User: Which surface of AlpA, the prophage CP4-57 regulatory protein from Legionella, does this antibody Fv cover?

Target: MSELPILLYPKHVQKVLGVGPTKFYELAKLPDFPKPRNPLGKRPMYLRKEIEDWAINLDVNFNQGKNEVVHGEQ

Starting Fv: VH: EVQLEESGPELVKPGASVKISCKASGYVYESNYMNWLRQKPGQGLEWIGWVVMDDTAINEKFKDKATLTADTSSSIVYMHLSSLTSDDNAVYFCTRYIPYDRKDYWGEGTLLTVSS VL: DILMTQTPLSLPVSLGDQASISCRSSQSLELALGLTYLEWYLQKPGQSPTLLIYKASNRASGVPDRFSGSGSGTDFTLKISRVEAEDLGVYYCFQSAQEPRTFGAGTKLEVK

The predicted pose of the binder on its target:
């Protein structure tokens, strides 16, 4: 598996961000966290690009990066 | 590049209604919030509400004054203002923050003048 | 509603001086992950506002490094290390931590 899918279920977003379910639902309430959509009708899904873009803003703020997932750091 | 184009200035009589539009162009994701603000002459900024996808939020202060809608197929959001009085004289802005750009984009503002 | 109090309301400076603007919120603006939802905007005369600082301390794209934001909880500061003519205008702090989202009253930066 060489790349993440374009659409992510909440559990996949949790894994990508390195957070558990409780912390994820706290993140999902943040005023700038990406909104989900329901393209397949029942379960909410997140656009991977939007999650990545949100996370890259956290990387810019290194002084405030408590156990956050560091996007693209090599 | 993202650009926000607001509808032009409005001169209306008291009691009328007006619908202001904000059209987004460029590369814009659906989950980016479009905010509406107002600025009365010589005064500061006030938040009216936001639109994202099918969802909206409205400041309680404007609940009976403003209604926010969107046409997602055309990338246009609208603000309907009703029962206008001179207290509604202001410039109305739409604005959107784009996380990847680390930058916001603003419309030029729509000047609303309610003649007395 | 979260009240945002800016001081001073008017700040006369000489070009080249350092300027400092304070913003206080009636409640903490900190949410999950310690993220603080405080922004600073500049509105130059006759123009739309533009974002300077997001999440209290991060410069928006294209903002010169003479602008810096600091603070946490309820107390925030915007500093301009060396004021230039293009920096004149009205500065607003803004919170998006709680709806309704609210602005401070503004601080007018002007030449003495």
């Amino acid at each position: 598996m060489s790349e993440l899918p374009i659409l992510l279920y909440p559990k996949h977003v949790q894994k990508v961000l390195g957070v558990g379910p409780t912390k994820f639902y706290e993140l999902a309430k943040l005023p700038d966290f990406p909104k989900p959509r329901n393209p397949l009708g029942k379960r909410p899904m997140y656009l991977r690009k939007e999650i990545e873009d949100w996370a890259i803003n956290l990387d810019v703020n290194f002084n405030q990066g408590k156990n956050e997932v560091v996007h693209g750091e090599q | 590049e993202v650009q926000l184009e607001e509808s032009g200035p409005e001169l209306v009589k008291p009691g009328a209604s007006v619908k202001i539009s904000c059209k987004a162009s460029g590369y814009v994701y659906e989950s980016n919030y479009m905010n509406w603000l107002r600025q009365k002459p010589g005064q500061g900024l006030e938040w009216i509400g936001w639109v994202v996808m099918d969802d909206t939020a409205i400041n309680e202060k404007f609940k009976d004054k403003a209604t926010l809608t969107a046409d997602t197929s055309s990338s246009i959001v609208y603000m309907h203002l009703s029962s206008l009085t001179s207290d509604d004289n202001a410039v109305y802005f739409c604005t959107r923050y784009i996380p990847y750009d680390r930058k916001d984009y603003w419309g030029e503002g729509t000047l609303l003048t309610v003649s007395s | 509603d979260i009240l945002m109090t800016q001081t001073p309301l008017s700040l006369p400076v000489s070009l080249g001086d350092q300027a400092s603007i304070s913003c206080r919120s009636s409640q903490s603006l900190e949410l999950a992950l310690g993220l603080t939802y405080l922004e600073w905007y500049l509105q130059k005369p006759g123009q739309s506002p533009t974002l300077l600082i997001y999440k209290a301390s991060n410069r928006a794209s294209g903002v010169p490094d003479r602008f810096s934001g600091s603070g946490s909880g309820t107390d925030f500061t915007l500093k301009i290390s060396r004021v230039e003519a293009e920096d004149l205008g009205v500065y607003y702090c803004f919170q998006s931590a709680q709806e309704p989202r609210t602005f401070g009253a503004g601080t007018k930066l002007e030449v003495k």

Model: VH covers the target's P34–R37 loop and K49, E50, D53 and N57. VL covers E26, L27, L30, P31, D32 and L58. Numbering is sequential along each chain, and residues without a VH or VL label are the target's. All structures and binding effects here are computed, not measured.

User: Is VH S31G/N32Y a favourable first step?

Model: No, it is predicted to be unfavourable. In CDR-H1, glycine gives up serine's packing on P34 and E50 but gains a backbone hydrogen bond with K35, while tyrosine takes over that packing. VH Y97 loses N57 and VL L35 loses L58, which may offset the gains. The start remains the parent sequence.

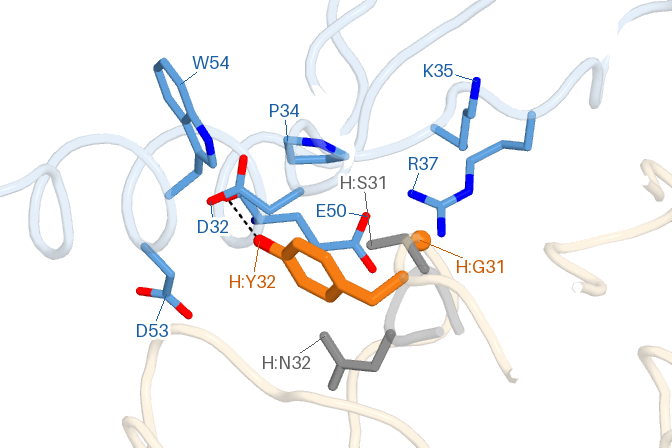
VH S31G/N32Y near P34, K35 and E50, with old side chains gray, new ones orange and target residues blue. Only one of the repeated predictions is pictured each time, with dashes for its possible hydrogen bonds; the description keeps to bonds found in a majority of the models.

User: Rate VH E30T/S31G.

Model: Neutral, by prediction, so the parent sequence stays. Threonine trades a salt bridge with R37 for a hydrogen bond, and glycine again bonds to the K35 backbone. Gains and losses seem to cancel.

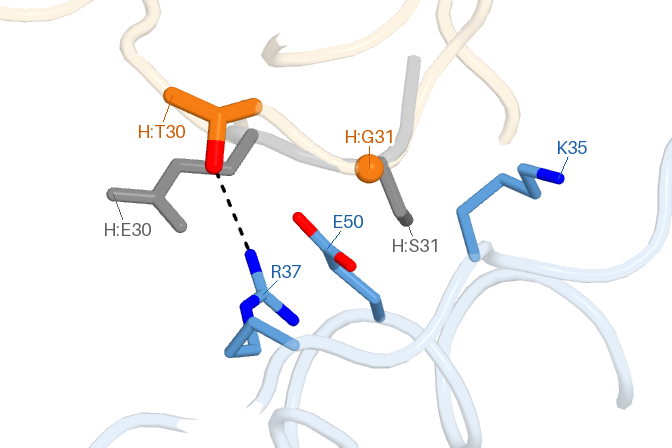
VH E30T/S31G near K35, R37 and E50, with the old binder laid onto the new pose.

User: Would VH D55G with VL L31F/A32G/A97D raise or lower binding?

Model: Lower it sharply, the predictions say, leaving no reliable pose. VH D55 loses the charge that pairs with K35, and the CDR-L1 residues resting on E26, L30 and P31 change size. No single substitution can be blamed.

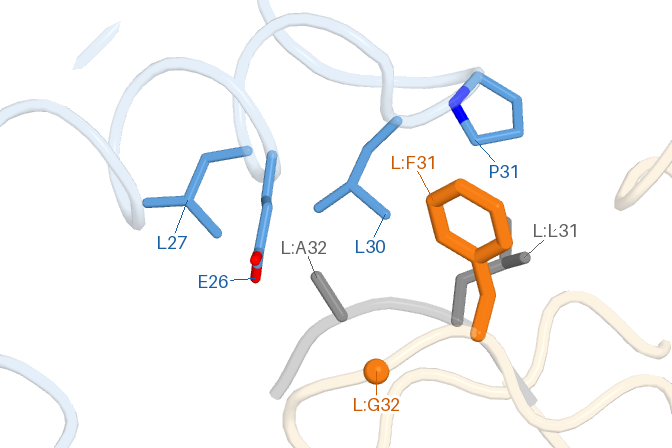
VL L31F/A32G near E26, L30 and P31, laid onto the earlier pose.

User: Is VH S31D/Y100K with VL A32R/S96D favourable?

Model: No, it is predicted to be very unfavourable, and its placement is uncertain. Aspartate replaces a serine that hydrogen-bonds to E50, so repulsion is plausible. Arginine may also crowd alanine's spot against E26 and L30.

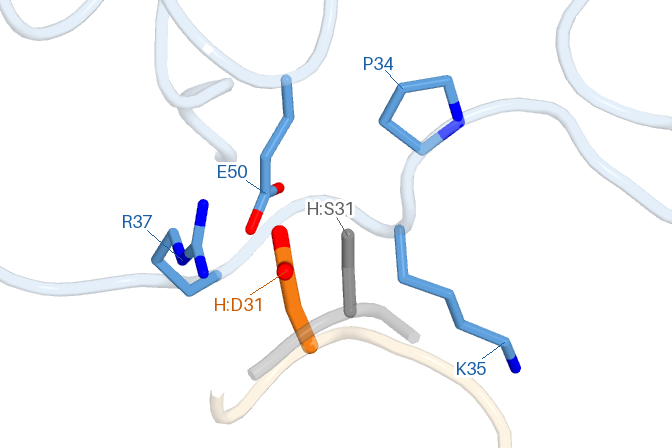
VH S31D near P34, K35 and E50, laid onto the earlier pose.

User: How do you rate VH S31T with VL Y37H?

Model: Very harmful in the model, which finds no dependable pose. VL Y37 lies against L30, P31 and D32 and hydrogen-bonds to D32, a reach histidine may lack. Threonine also adds a branch beside P34 and E50.

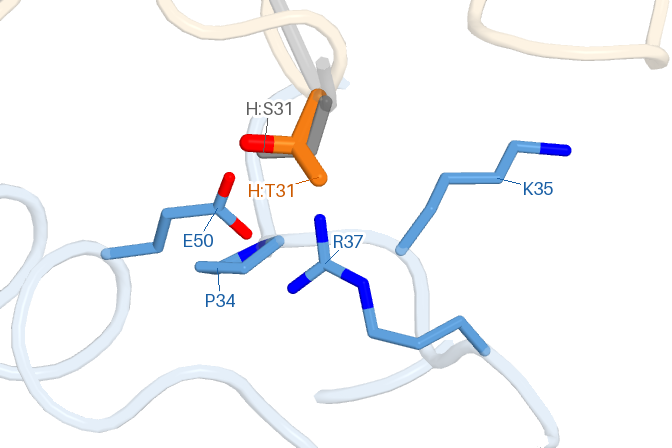
VH S31T near P34 and E50, laid onto the earlier pose.

User: Does VH Y33R/W50A/P99G with VL Y37I raise or lower binding?

Model: Predicted binding falls steeply, with no clear docking. The step removes aromatic rings beside K35, the CDR-H3 proline against N57 and the hydroxyl that bonds to D32. Any of these could matter.

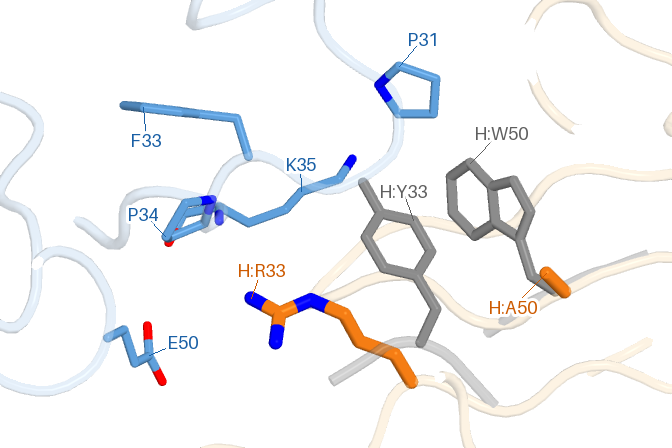
VH Y33R/W50A near P31, P34 and K35, laid onto the earlier pose.

User: Is VL L35V/K55N a favourable change?

Model: No, the prediction is much worse and the pose unreliable. Valine may fall short of L58, which leucine touches, and neutral asparagine cannot keep the CDR-L2 salt bridge to D32.

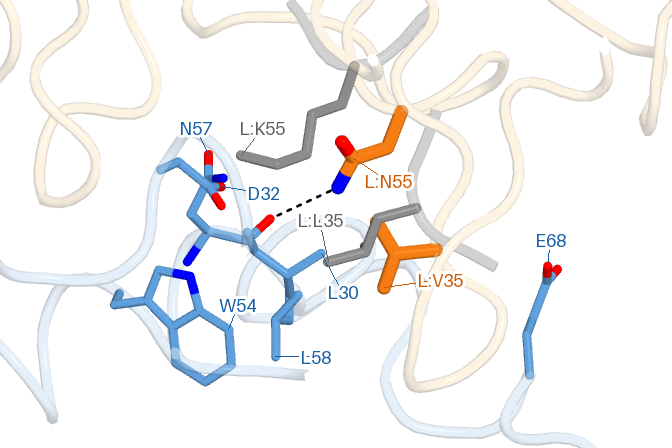
VL L35V/K55N near D32 and L58.

User: Rate VL G34L/Y37N.

Model: Strongly harmful, as computed, without a trustworthy pose. Asparagine probably cannot cover L30 and P31 as tyrosine does. VL G34 has no stable target contact, but leucine there could distort CDR-L1.

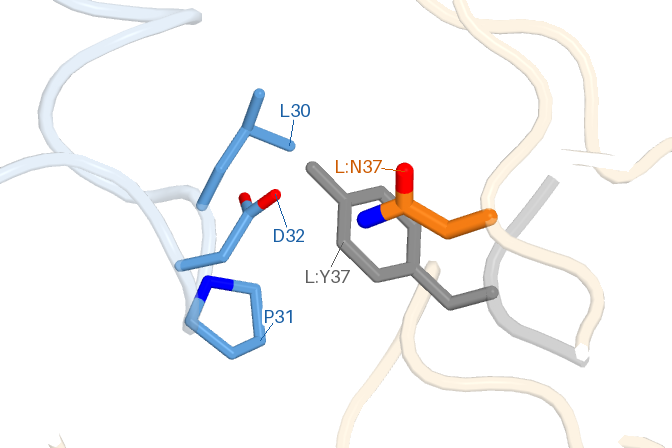
VL Y37N near L30, P31 and D32.

User: Which way does VH N32Y/Y33P move binding?

Model: Down, in the prediction. The new tyrosine settles on P34 and E50, but proline only grazes K35, where VH Y33 packs in the parent sequence. The pose shifts, and the salt bridges from VH E30 to R37 and VH D55 to K35 disappear.

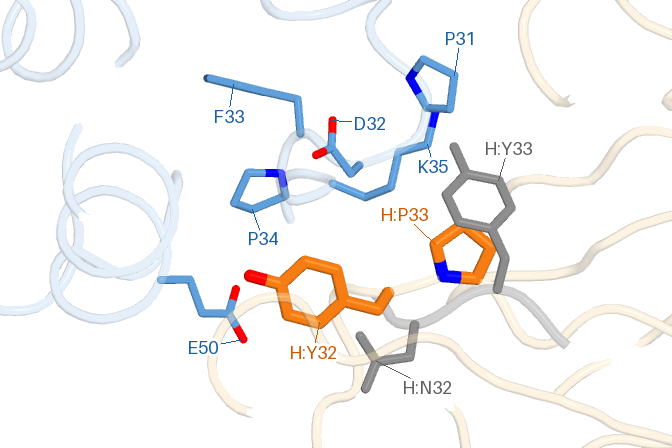
VH N32Y/Y33P near P34, K35 and E50.

User: Is VH Y97R/R102L with VL Y37L/N58D favourable?

Model: No, it is modelled as far worse, with no settled pose. The step removes the tyrosines that hydrogen-bond to N57 and D32, which may explain it. The start is still the parent sequence.

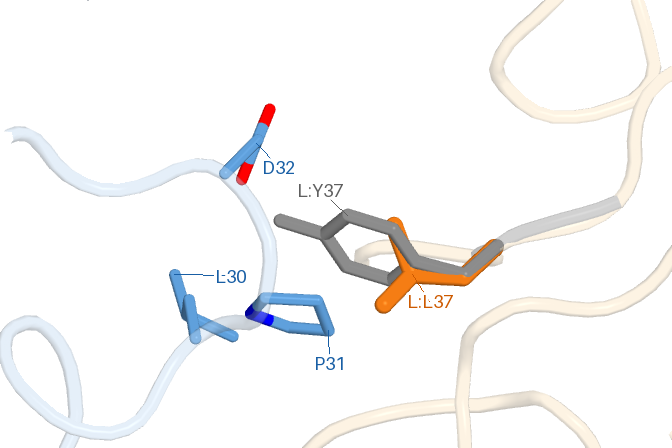
VL Y37L near L30, P31 and D32, laid onto the earlier pose.

User: Rate VH S31G/N32Y/M53F/Y100R.

Model: Beneficial, by prediction, and it becomes the parent sequence. Glycine bonds to the K35 backbone, while tyrosine covers P34 and E50 and bonds to the E50 backbone. In CDR-H2, phenylalanine extends methionine's contact with K35 across P36 and R37. Arginine keeps the contact with D53, though it sits near the like-charged K49, and the salt bridges to R37 and K35 are lost.

VH S31G/N32Y alone fares worse, so the gain needs VH M53F, VH Y100R or both. The ring's broader packing is a plausible reason.

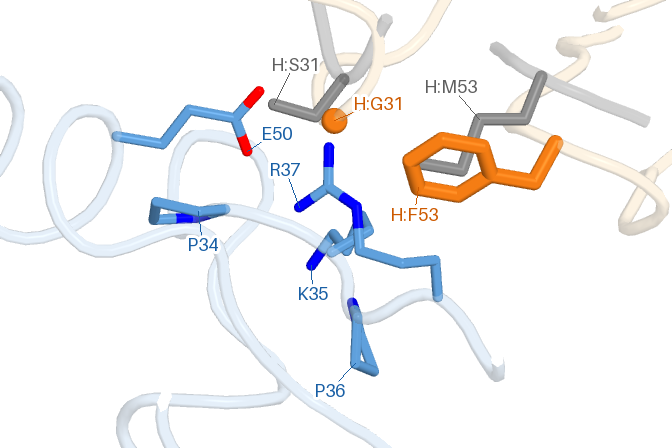
VH S31G/M53F near K35, P36, R37 and E50.

User: Would VH G31L with VL N58A raise or lower binding?

Model: It is expected to lower it. Leucine loses the backbone bond with K35, and neighbouring VH Y32 leaves P34, suggesting that bulk displaces the loop. Alanine also gives up asparagine's hydrogen bond to D59.

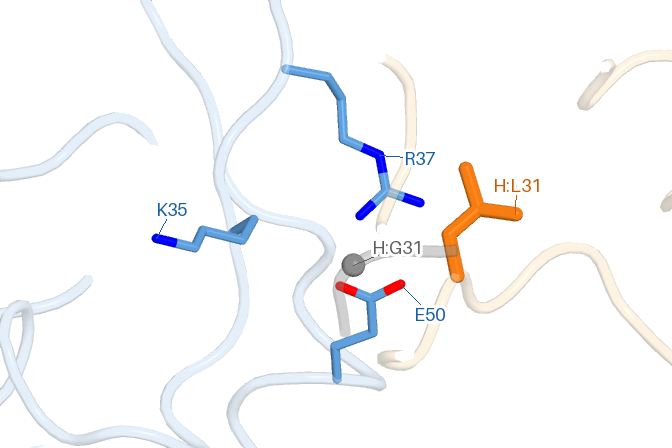
VH G31L near K35, R37 and E50.

User: Is VH G31Y with VL L31W/L33M/A60Q favourable?

Model: No, it is predicted to be much worse, and no convincing pose emerges. Large rings replace the glycine beside K35 and E50 and the leucine on L30 and P31, so crowding may be responsible.

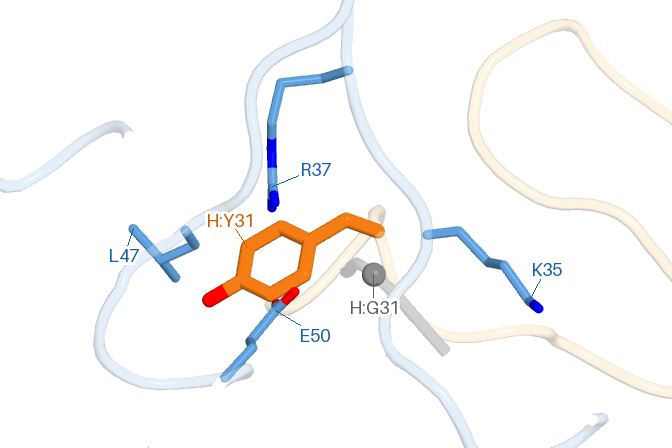
VH G31Y near K35, R37 and E50, laid onto the earlier pose.

User: Rate VH G31S/Y33D with VL L31F/N58D.

Model: Very harmful, the model says. Serine keeps the K35 backbone bond and phenylalanine still covers L30 and P31. However, VH D33 loses tyrosine's packing and hydrogen bond on K35, VH Y32 leaves E50, and VL D58 leaves D59, perhaps through repulsion.

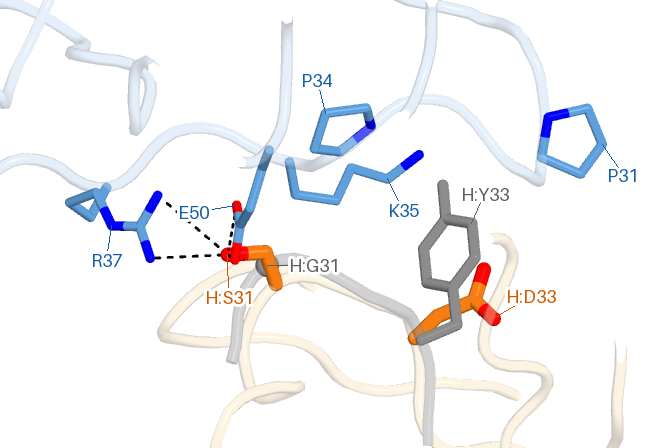
VH G31S/Y33D near P31, K35 and E50.

User: Does binding rise or fall with VH G31N and VL L31T/Y54N/A60D?

Model: It is predicted to fall a long way. VH N31 loses glycine's backbone bonds to K35 and E50, VH Y32 comes off P34 and E50, and the smaller VL T31 touches L30 but not P31. A restored salt bridge from VH D55 to K35 apparently cannot compensate.

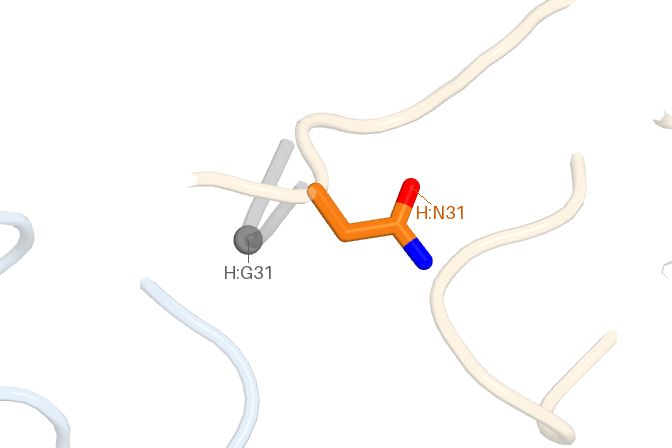
VH G31N, with the old binder laid onto the new pose and no target residue close enough to draw.

User: Is VH Y33K/I98L a favourable change?

Model: Yes, it is predicted to be favourable and becomes the parent sequence. Lysine trades tyrosine's packing on P31 and K35 for a hydrogen bond to the P31 backbone. It lies near the positive K35, but VH D55 regains its salt bridge there, possibly easing repulsion. VH P99 gains W54, and VL R101 bonds to the P31 backbone. VH residue 98 has no stable target contact before or after, though an indirect contribution is possible.

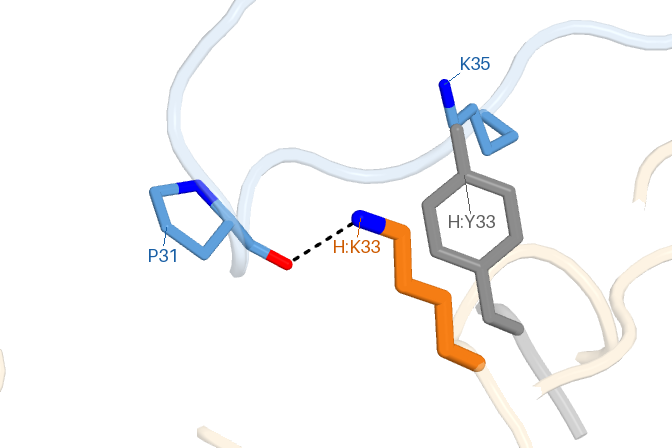
VH Y33K near P31 and K35.

User: Rate VH G31S/Y32H/K33E/F53L.

Model: Strongly harmful in the prediction. Serine keeps the K35 backbone bond, but histidine loses E50, and leucine retains only R37 of phenylalanine's contacts. Glutamate cannot donate lysine's hydrogen bond to the P31 backbone.

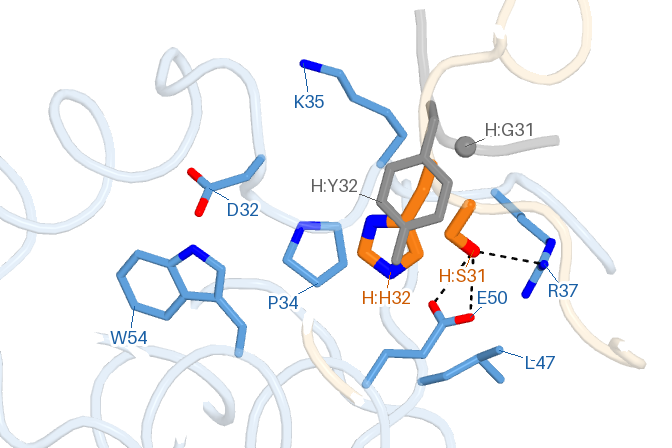
VH G31S/Y32H near P34, K35, R37 and E50.

User: Would VH Y32N/R102I with VL L33P/L35N raise or lower binding?

Model: Lower it greatly, as modelled. VH N32 loses tyrosine's hold on P34 and E50, and isoleucine only brushes N57, where arginine packs. Proline gives up leucine's packing on K23, L27 and F62, and VL N35 makes no lasting contact. Both chains seem to lose coverage.

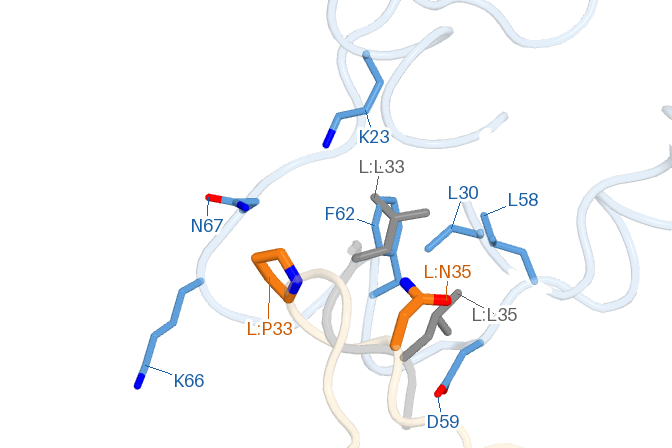
VL L33P/L35N near K23, L30, L58 and F62.

User: Which design is best overall?

Model: The one carrying VH S31G/N32Y/Y33K/M53F/I98L/Y100R, with VL unchanged. It is predicted to bind far better than the start, with a confidently modelled interface.

Final Fv: VH: EVQLEESGPELVKPGASVKISCKASGYVYEGYKMNWLRQKPGQGLEWIGWVVFDDTAINEKFKDKATLTADTSSSIVYMHLSSLTSDDNAVYFCTRYLPRDRKDYWGEGTLLTVSS VL: DILMTQTPLSLPVSLGDQASISCRSSQSLELALGLTYLEWYLQKPGQSPTLLIYKASNRASGVPDRFSGSGSGTDFTLKISRVEAEDLGVYYCFQSAQEPRTFGAGTKLEVK

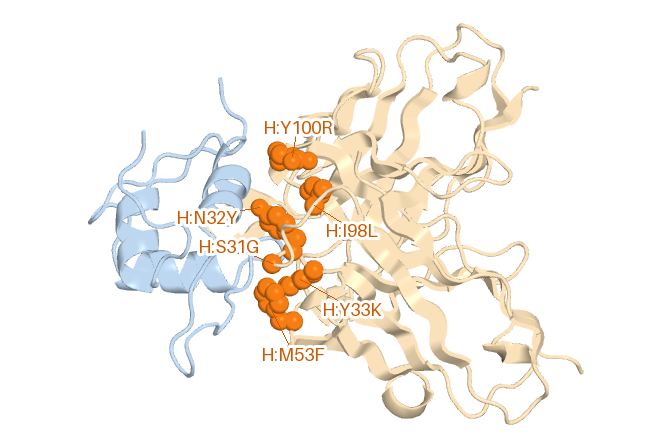
The final complex, with the target pale blue, the binder pale orange and side chains that differ from the start as orange spheres.

User: What does this target want from a binder?

Model: The predictions favour a close fit of CDR-H1 to P34, K35 and E50: glycine at VH 31 for backbone hydrogen bonds and tyrosine at VH 32 for packing. That pair helps only with further substitutions, here an aromatic VH F53 across K35–R37 and VH R100 against D53. The favoured design also offers hydrogen-bond donors, VH K33 and VL R101, to the P31 backbone, and opposite charges, VH D55 and VL K55, to K35 and D32.

On VL, the predictions favour leucines at 31 and 33 over the hydrophobic L27, L30, P31 and F62, and tyrosine at 37 to cover L30–D32 and bond to D32. They argue against replacing that tyrosine, adding bulk at VH 31, or placing an acid or proline at VH 33. Every step combines substitutions, so each of these preferences is an inference.